Reading an antibody interface with CopZ, one variant at a time

A tyrosine stands out from a strand of the putative copper chaperone CopZ from Christensenella, with an arginine close by and a helix alongside. This patch is the target of an antibody Fv.

Target sequence: MHKIIKIEGMTCGHCAQRVETLLNQMENVSARVYLEQNAADVDVGAQVSDETLRAVVENAGFQVTSIE

Starting Fv: VH: EVKLEESGGGLVQPGGSMKLSCVASGFSLIVRHMNWVRQSPEKGLDWVAEISKFRPLHVTHYAESVKGRFTISRDDSKNSVYLQMNNLRPEDTGIYYCTPTIRHLMYWGQGTLVTVSA VL: DVVMTQTPLSLPVSLGDQASISCRSSQSDPELIGLILVHWFLQKPGQSPKLLIYKNSKRFSGVPERFSGSGSGTDFTLKISRVEAEDLGVYFCSQRLLYTLTFGGGTKLEIK

Backbone model:
């Protein structure tokens, strides 16, 4: 299941790398962050909720504006 | 059956140009970010370039060693990814593979050999 | 840039032996070290690389249980509990940094 997470506050490569690596720590998540798109493209298993994805990004210090 | 098939390699002299193609079957590239990775005896596996799925303009990234000389592109209607290689050097010699970015590079083609030699 | 260092370069074994291959990342960023994810590939003679282990320890579909991956921080290990003939070939580790992929130099598993 593919989702796009739109993220504000991610202003540098290090920020993007940290978000990508944190998302990839999650079981049943494969993530690729594109700083140019202010987004994470994630492939998730059925039991992975949007709230869990949001929490990972927001606990890292960035704001999720949408998950679609 | 999921399959990636690279083609377009061959012998070329230093300074020359070559264009590689990769055609996917059994899955659609339109939903995939794609890479080129090369392999040589001297350098092993060496990432070359990535092209994103995002439209209308695909985000691209290149290894420092190929910036300004190589251009990755895609044609989703042909389910294909390309690598235009200009100003080739002997160190560009290797087998070139295309592979998706997400799902930990799970599919690799058979590769196409590029030899840069006088 | 981050370098992935594999040891040994060559690992001669007898069939049925246990094999152990190490991969070390030169990553030095304190915020990233605990988050390193390493993937392992096997390239059999005359073939392209194939995914074996992902995210340090997860076996890819169809990979036998005799393969296991472990590690944390910057040090990672692939183990084969009992080597079979189809396991021979070159093993590569890799780490993805945001816009780049970095591979180890390879470890050739071969018969004594």
């Amino acid at each position: 299941m593919h989702k796009i997470i739109k993220i504000e506050g991610m202003t540098c490569g290090h920020c993007a790398q940290r978000v990508e690596t944190l998302l990839n720590q999650m079981e049943n998540v494969s993530a690729r962050v594109y700083l140019e798109q202010n987004a994470a493209d994630v492939d998730v298993g059925a039991q992975v909720s949007d709230e869990t994805l949001r929490a990972v990004v927001e606990n890292a210090g960035f704001q999720v504006t949408s998950i679609e | 059956e999921v399959k990636l098939e690279e083609s377009g390699g061959g012998l070329v002299q230093p300074g020359g140009s070559m264009k590689l193609s990769c055609v996917a079957s059994g899955f659609s590239l339109i939903v995939r970010h794609m890479n080129w990775v090369r392999q040589s005896p001297e350098k092993g596996l060496d990432w070359v370039a990535e092209i994103s799925k995002f439209r209308p303009l695909h985000v691209t990234h290149y290894a420092e060693s190929v910036k300004g000389r190589f251009t990755i592109s895609r044609d989703d209607s042909k389910n294909s990814v390309y690598l235009q290689m200009n100003n080739l050097r002997p160190e560009d010699t290797g087998i070139y593979y295309c592979t998706p970015t997400i799902r930990h590079l799970m599919y690799w083609g058979q590769g196409t050999l590029v030899t840069v030699s006088a | 840039d981050v370098v992935m260092t594999q040891t040994p370069l060559s690992l001669p074994v007898s069939l049925g032996d246990q094999a152990s291959i190490s991969c070390r990342s030169s990553q030095s960023d304190p915020e990233l070290i605990g988050l390193i994810l390493v993937h392992w590939f096997l390239q059999k003679p005359g073939q392209s690389p194939k995914l074996l282990i992902y995210k340090n320890s997860k076996r890819f579909s169809g990979v036998p249980e005799r393969f296991s991956g472990s590690g944390s921080g910057t040090d990672f290990t692939l183990k084969i509990s009992r080597v079979e003939a189809e396991d021979l070939g070159v093993y590569f580790c890799s780490q993805r940094l945001l816009y780049t992929l970095t591979f180890g130099g390879g470890t050739k598993l071969e018969i004594k």

All structures and effects on binding are computed and have not been tested experimentally. Numbering runs sequentially along each chain. Binder residues carry VH or VL, and the residues they contact belong to CopZ. Each variant is compared with the template, the best design so far.

1. If we swap in VH I102N and VL L97Q, does the Fv hold CopZ differently? Result: Yes, it is predicted to hold on better. VH N102 gives up isoleucine's packing on R32 and only grazes H2, S30 and D41, while VL Q97 still rests against Q17. The benefit may lie elsewhere, as VH V31 reaches H2 and VH V59 reaches Q37. This variant becomes the template.

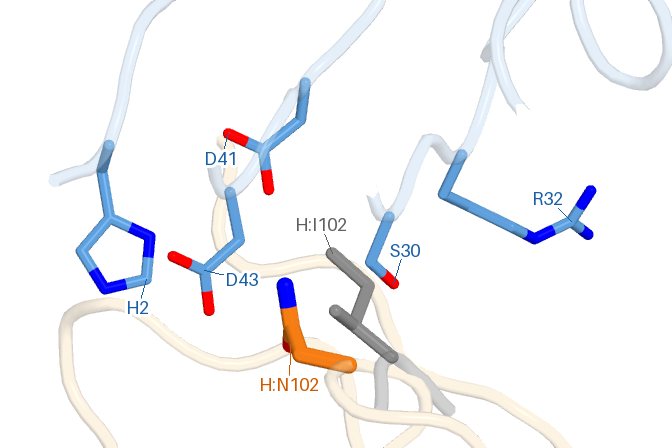
VH I102N near CopZ H2, S30, R32 and D41, with the old side chain gray, the new one orange and target residues blue. Each close-up shows one of several predicted models, with close polar atoms joined by dashes; only those that persist from model to model count as bonds in the text.

2. Do VH S52T and VL L32R make the association less stable? Result: Yes, much less stable by prediction, with no reliable pose. In the template, VH S52 lies against Y34 and VL L32 against Q17 and R18. Threonine may crowd the tyrosine, or the new arginine may repel R18.

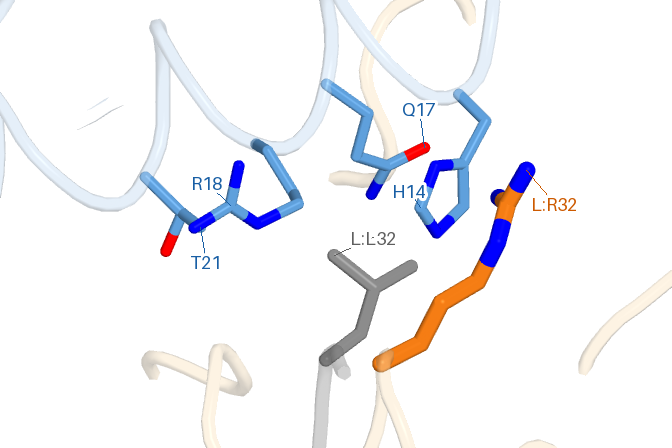
VL L32R, laid onto the template's pose, near CopZ Q17 and R18.

3. How do VH S52K and VL R96L rate as a modification? Result: Very harmful, the modeling suggests, and the Fv cannot be placed with confidence. Removing VL R96 should relieve repulsion with R32, but also sacrifices its packing there. A long lysine may not fit where VH S52 meets Y34.

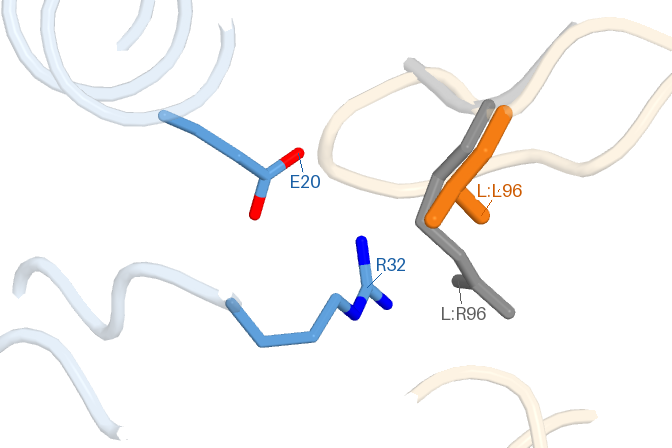
VL R96L near CopZ E20 and R32.

4. In what direction, if any, do VH H33Y, VH F54Q and VL K55Y move binding? Result: Sharply downward in the prediction, leaving the pose uncertain. VH H33 normally hydrogen-bonds to Y34 and D41, and VH F54 covers I4, Y34 and Q37. VL K55 bonds to the backbone of N24, M26 and V29, an arrangement tyrosine is unlikely to reproduce.

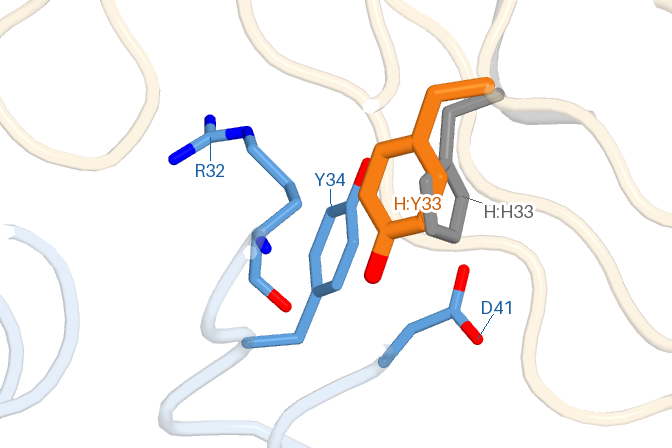
VH H33Y, laid onto the template's pose, near CopZ R32, Y34 and D41.

5. Does swapping in VH V31S, R55A and L57N change the hold? Result: Not really; the predicted hold is as before. VH S31 meets H2 as valine did, VH position 55 makes no lasting contact either way, and VH position 57 still brushes Q37. The template from variant 1 stays.

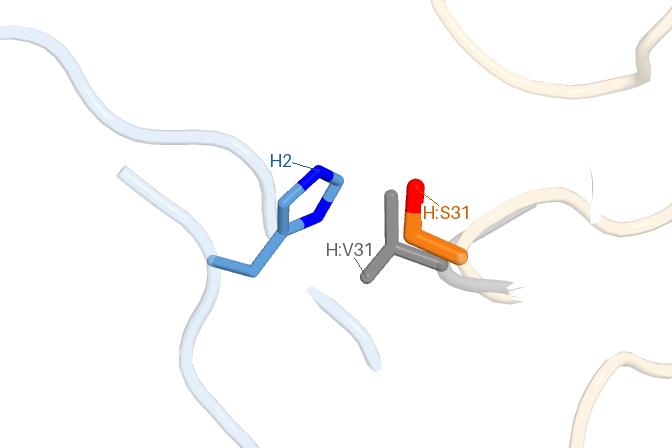
VH V31S near CopZ H2.

6. Do VH H33I, VH R103T and VL R96Q destabilize the complex? Result: No, computed stability is about the same. VH I33 keeps histidine's packing without its hydrogen bonds, and VH T103 forfeits a salt bridge to D43. VL Q96 removes the like charge beside R32 and bonds to E20 and the A31 backbone, perhaps offsetting those losses. The template is unchanged.

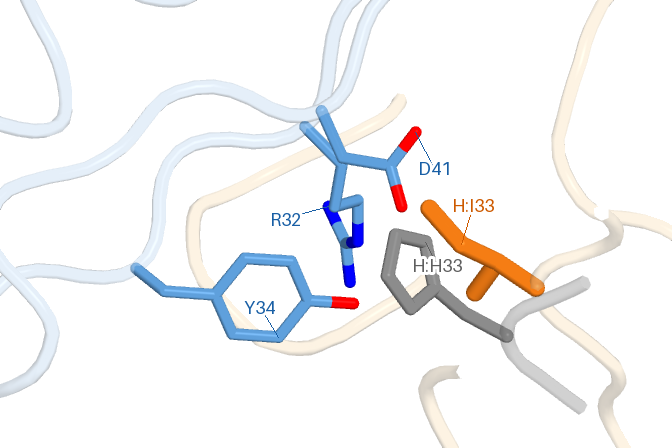
VH H33I near CopZ R32, Y34 and D41.

7. How do VH V31S, K53R and P56L rate? Result: Most likely beneficial, according to the prediction. Where lysine paired only with D41, the broader charged group of VH R53 bridges D41 and D43 and bonds to H2. VH L56 covers I4, Y34 and D41, where proline had no lasting contact, and VH R55 now reaches I4 and the E68 backbone. These gains plausibly outweigh losses such as VH position 31 leaving H2. This is the new template.

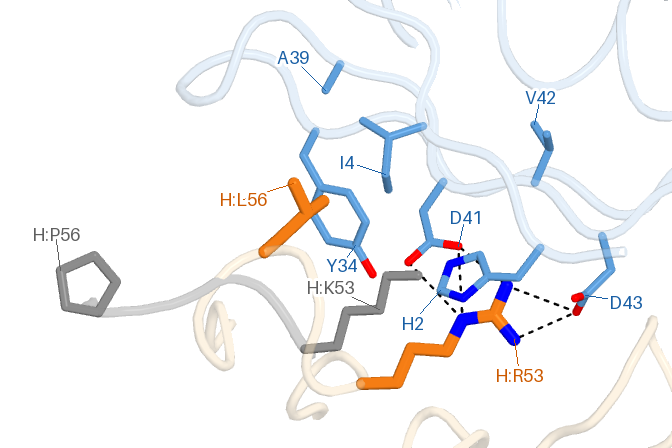
VH K53R and P56L near CopZ H2, I4, Y34, D41 and D43.

8. Which way do VH R55W and L56E move binding? Result: Neither way; predicted binding stays put. VH W55 loses arginine's bond to the E68 backbone but spreads over I4, Y34, Q37, A39 and D41. It seems to take over leucine's packing, while VH E56 pairs with K6. The template stays.

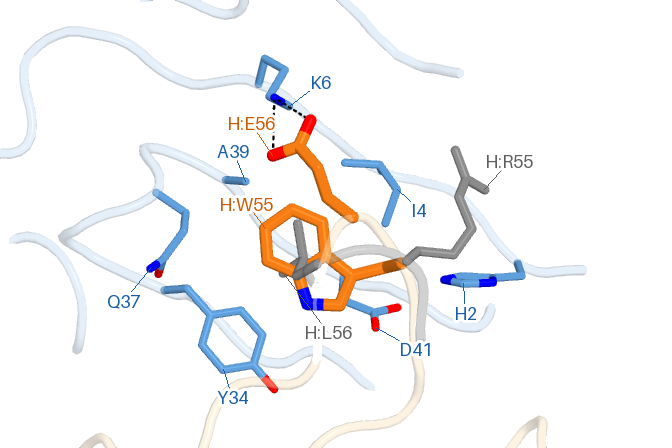
VH R55W and L56E near CopZ I4, K6, Y34 and D41.

9. With VH E50V, VH L56E and VL R96S swapped in, is the hold different? Result: Yes, the modeled hold is far weaker. VH V50 cannot form glutamate's salt bridge with R32, and VH E56 and VL S96 make no stable contacts. Since both of those positions accept changes in other combinations, the lost salt bridge is a reasonable suspect.

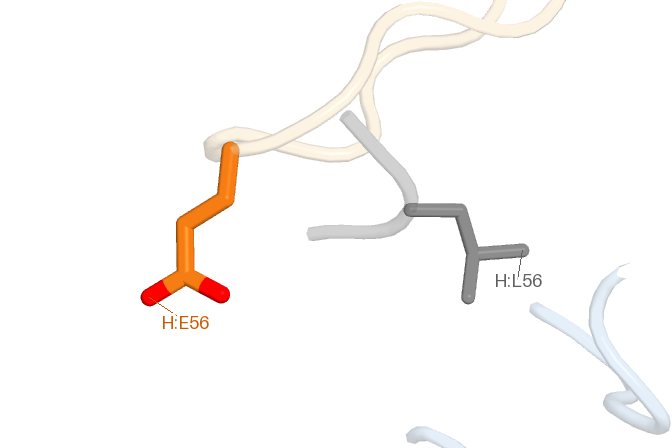
VH L56E, with the old binder laid onto the new pose and no target residue close enough to draw.

10. Is the association less stable with VH R55L and VL L32H? Result: Yes, it is predicted to be far less stable. VH L55 keeps H2 and I4 and adds D41, but drops the E68 backbone bond. VL H32 loses leucine's packing on Q17 and R18. Variant 8 manages without the E68 bond, so the lost helix contact may matter more.

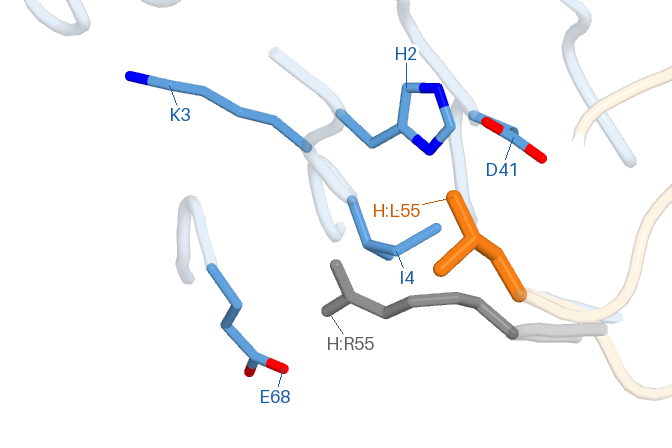
VH R55L near CopZ H2, I4, D41 and E68.

11. How do VH N102Y, VL L37N and VL Y99F rate? Result: Strongly harmful, as modeled. Without its hydroxyl, VL F99 cannot bond to the L35 backbone, and it also leaves Y34. VL N37 only skims N24, where leucine packed, and VH Y102 stays marginal beside D43. The two VL losses probably contribute.

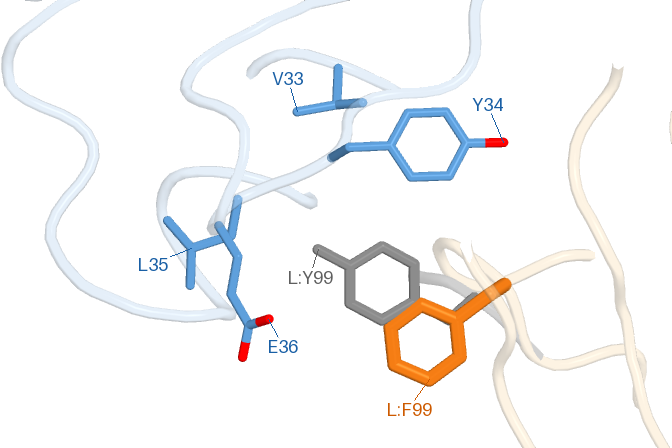
VL Y99F near CopZ Y34, L35 and E36.

12. Where do VH S52D and VL L98A take binding? Result: Downward, by prediction. VH D52 adds a salt bridge to R32 and a hydrogen bond to Y34, although VH H33 loses its own bond to Y34. VL L98 spans G13, A16, Q17 and V33, whereas alanine reaches only Q17. The new polar contacts apparently cannot compensate.

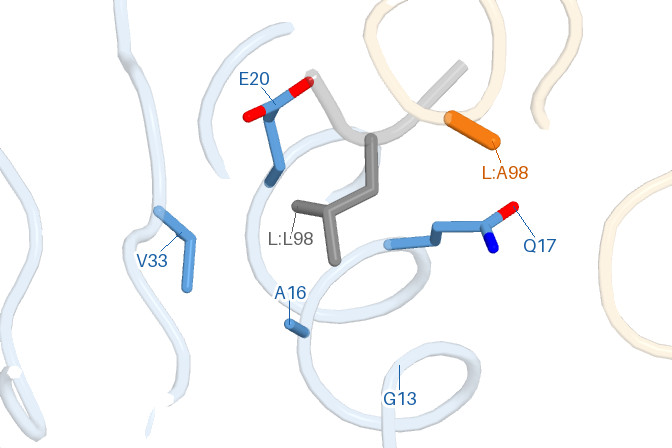
VL L98A near CopZ G13, A16, Q17 and V33.

13. Does the hold change if we swap in VL L32Y and L98V? Result: Yes, it is expected to loosen. VL Y32 keeps Q17 and R18 and bonds to the H14 backbone. VL V98 gains E20 and backbone hydrogen bonds but no longer reaches G13 or V33. Its shorter reach may matter, though these mixed changes give no clear explanation.

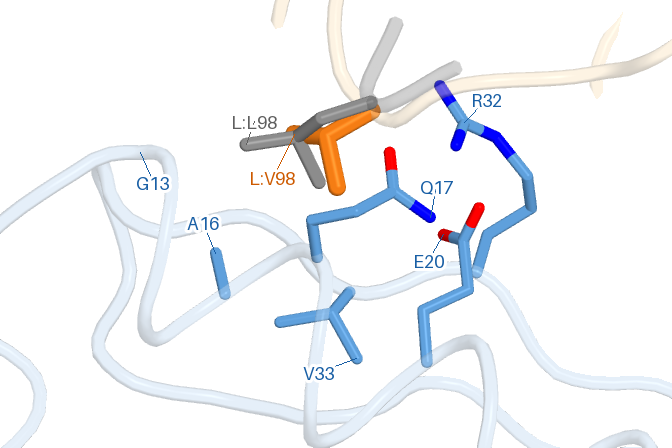
VL L98V near CopZ G13, A16, Q17, E20 and V33.

14. Do VH L56K, VL L32I and VL L35M make the complex less stable? Result: Yes, computed stability falls. VH K56 abandons I4, Y34 and D41, VL I32 loses R18, and VL M35 loses packing on Q25 and a backbone bond to T21. Leucine's shape may suit these surfaces better, even against similarly hydrophobic replacements.

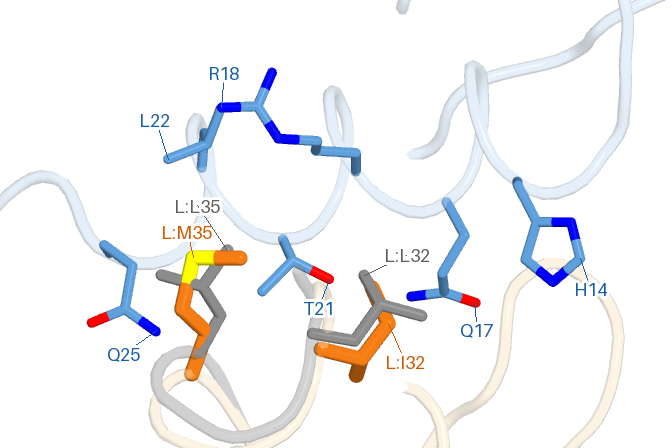
VL L35M and L32I near CopZ Q17, R18, T21, L22 and Q25.

15. How do VL Q27L, D29N and L98R rate? Result: Very harmful in the prediction. VL L27 loses a faint contact with Q17, and VL N29 loses aspartate's hydrogen bond to H14. VL R98 keeps G13 and Q17 but leaves A16 and V33, a nonpolar patch that probably suits a charge poorly.

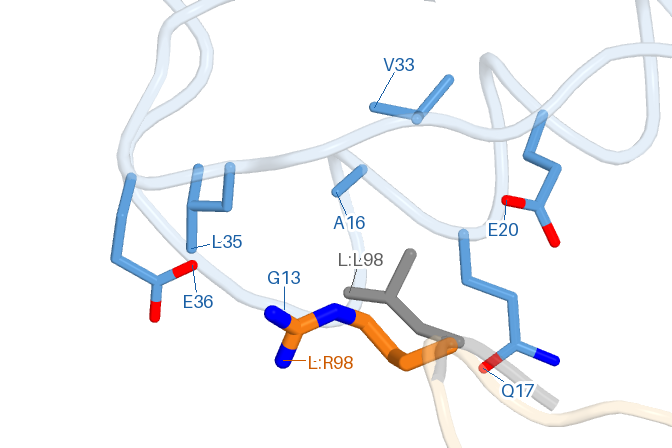
VL L98R near CopZ G13, A16, Q17 and V33.

16. Which way do VH L29F, L57N and R103I move binding? Result: Upward, the modeling indicates. VH N57 makes a new hydrogen bond with Q37, VH I103 packs on E20 and N24 instead of arginine's S30 and D43, and VH position 29 remains out of contact. VH R32 takes over the D43 salt bridge from VH R53. The gain may come from this rearrangement as a whole, and the variant becomes the template.

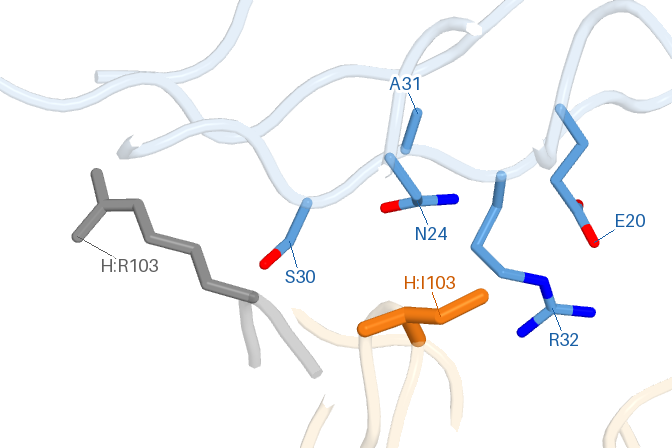
VH R103I, with the old binder laid onto the new pose, near CopZ E20, N24 and S30.

Variant 16 is the best overall, with a confidently modeled interface and far better predicted binding than the start. It carries VH L29F, V31S, K53R, P56L, L57N, I102N and R103I, plus VL L97Q.

Final Fv: VH: EVKLEESGGGLVQPGGSMKLSCVASGFSFISRHMNWVRQSPEKGLDWVAEISRFRLNHVTHYAESVKGRFTISRDDSKNSVYLQMNNLRPEDTGIYYCTPTNIHLMYWGQGTLVTVSA VL: DVVMTQTPLSLPVSLGDQASISCRSSQSDPELIGLILVHWFLQKPGQSPKLLIYKNSKRFSGVPERFSGSGSGTDFTLKISRVEAEDLGVYFCSQRQLYTLTFGGGTKLEIK

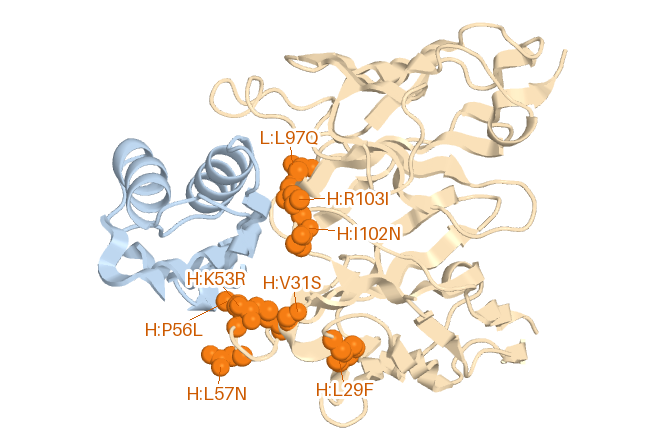
The final complex, with CopZ pale blue, the Fv pale orange and side chains that differ from the start as orange spheres.

What does CopZ want from a binder? Because the mutations come in groups, individual preferences are inferences. Around CopZ Y34 and R32, the predictions favor a small serine at VH 52, an acid at VH 50, a tyrosine at VL 99 and hydrophobic cover from VH L56. CopZ D41 and D43 suit positive partners such as VH R53 and R32, and Q37 suits the amide of VH N57.

Along the CopZ helix, the predictions favor leucines at VL 32, 35, 37 and 98, isoleucine at VH 103, and VL K55 bonding to the backbone at the helix end. They argue against enlarging VH 52, shortening or charging VL 98, placing positive charge beside CopZ R18, and removing the acid that pairs with CopZ R32.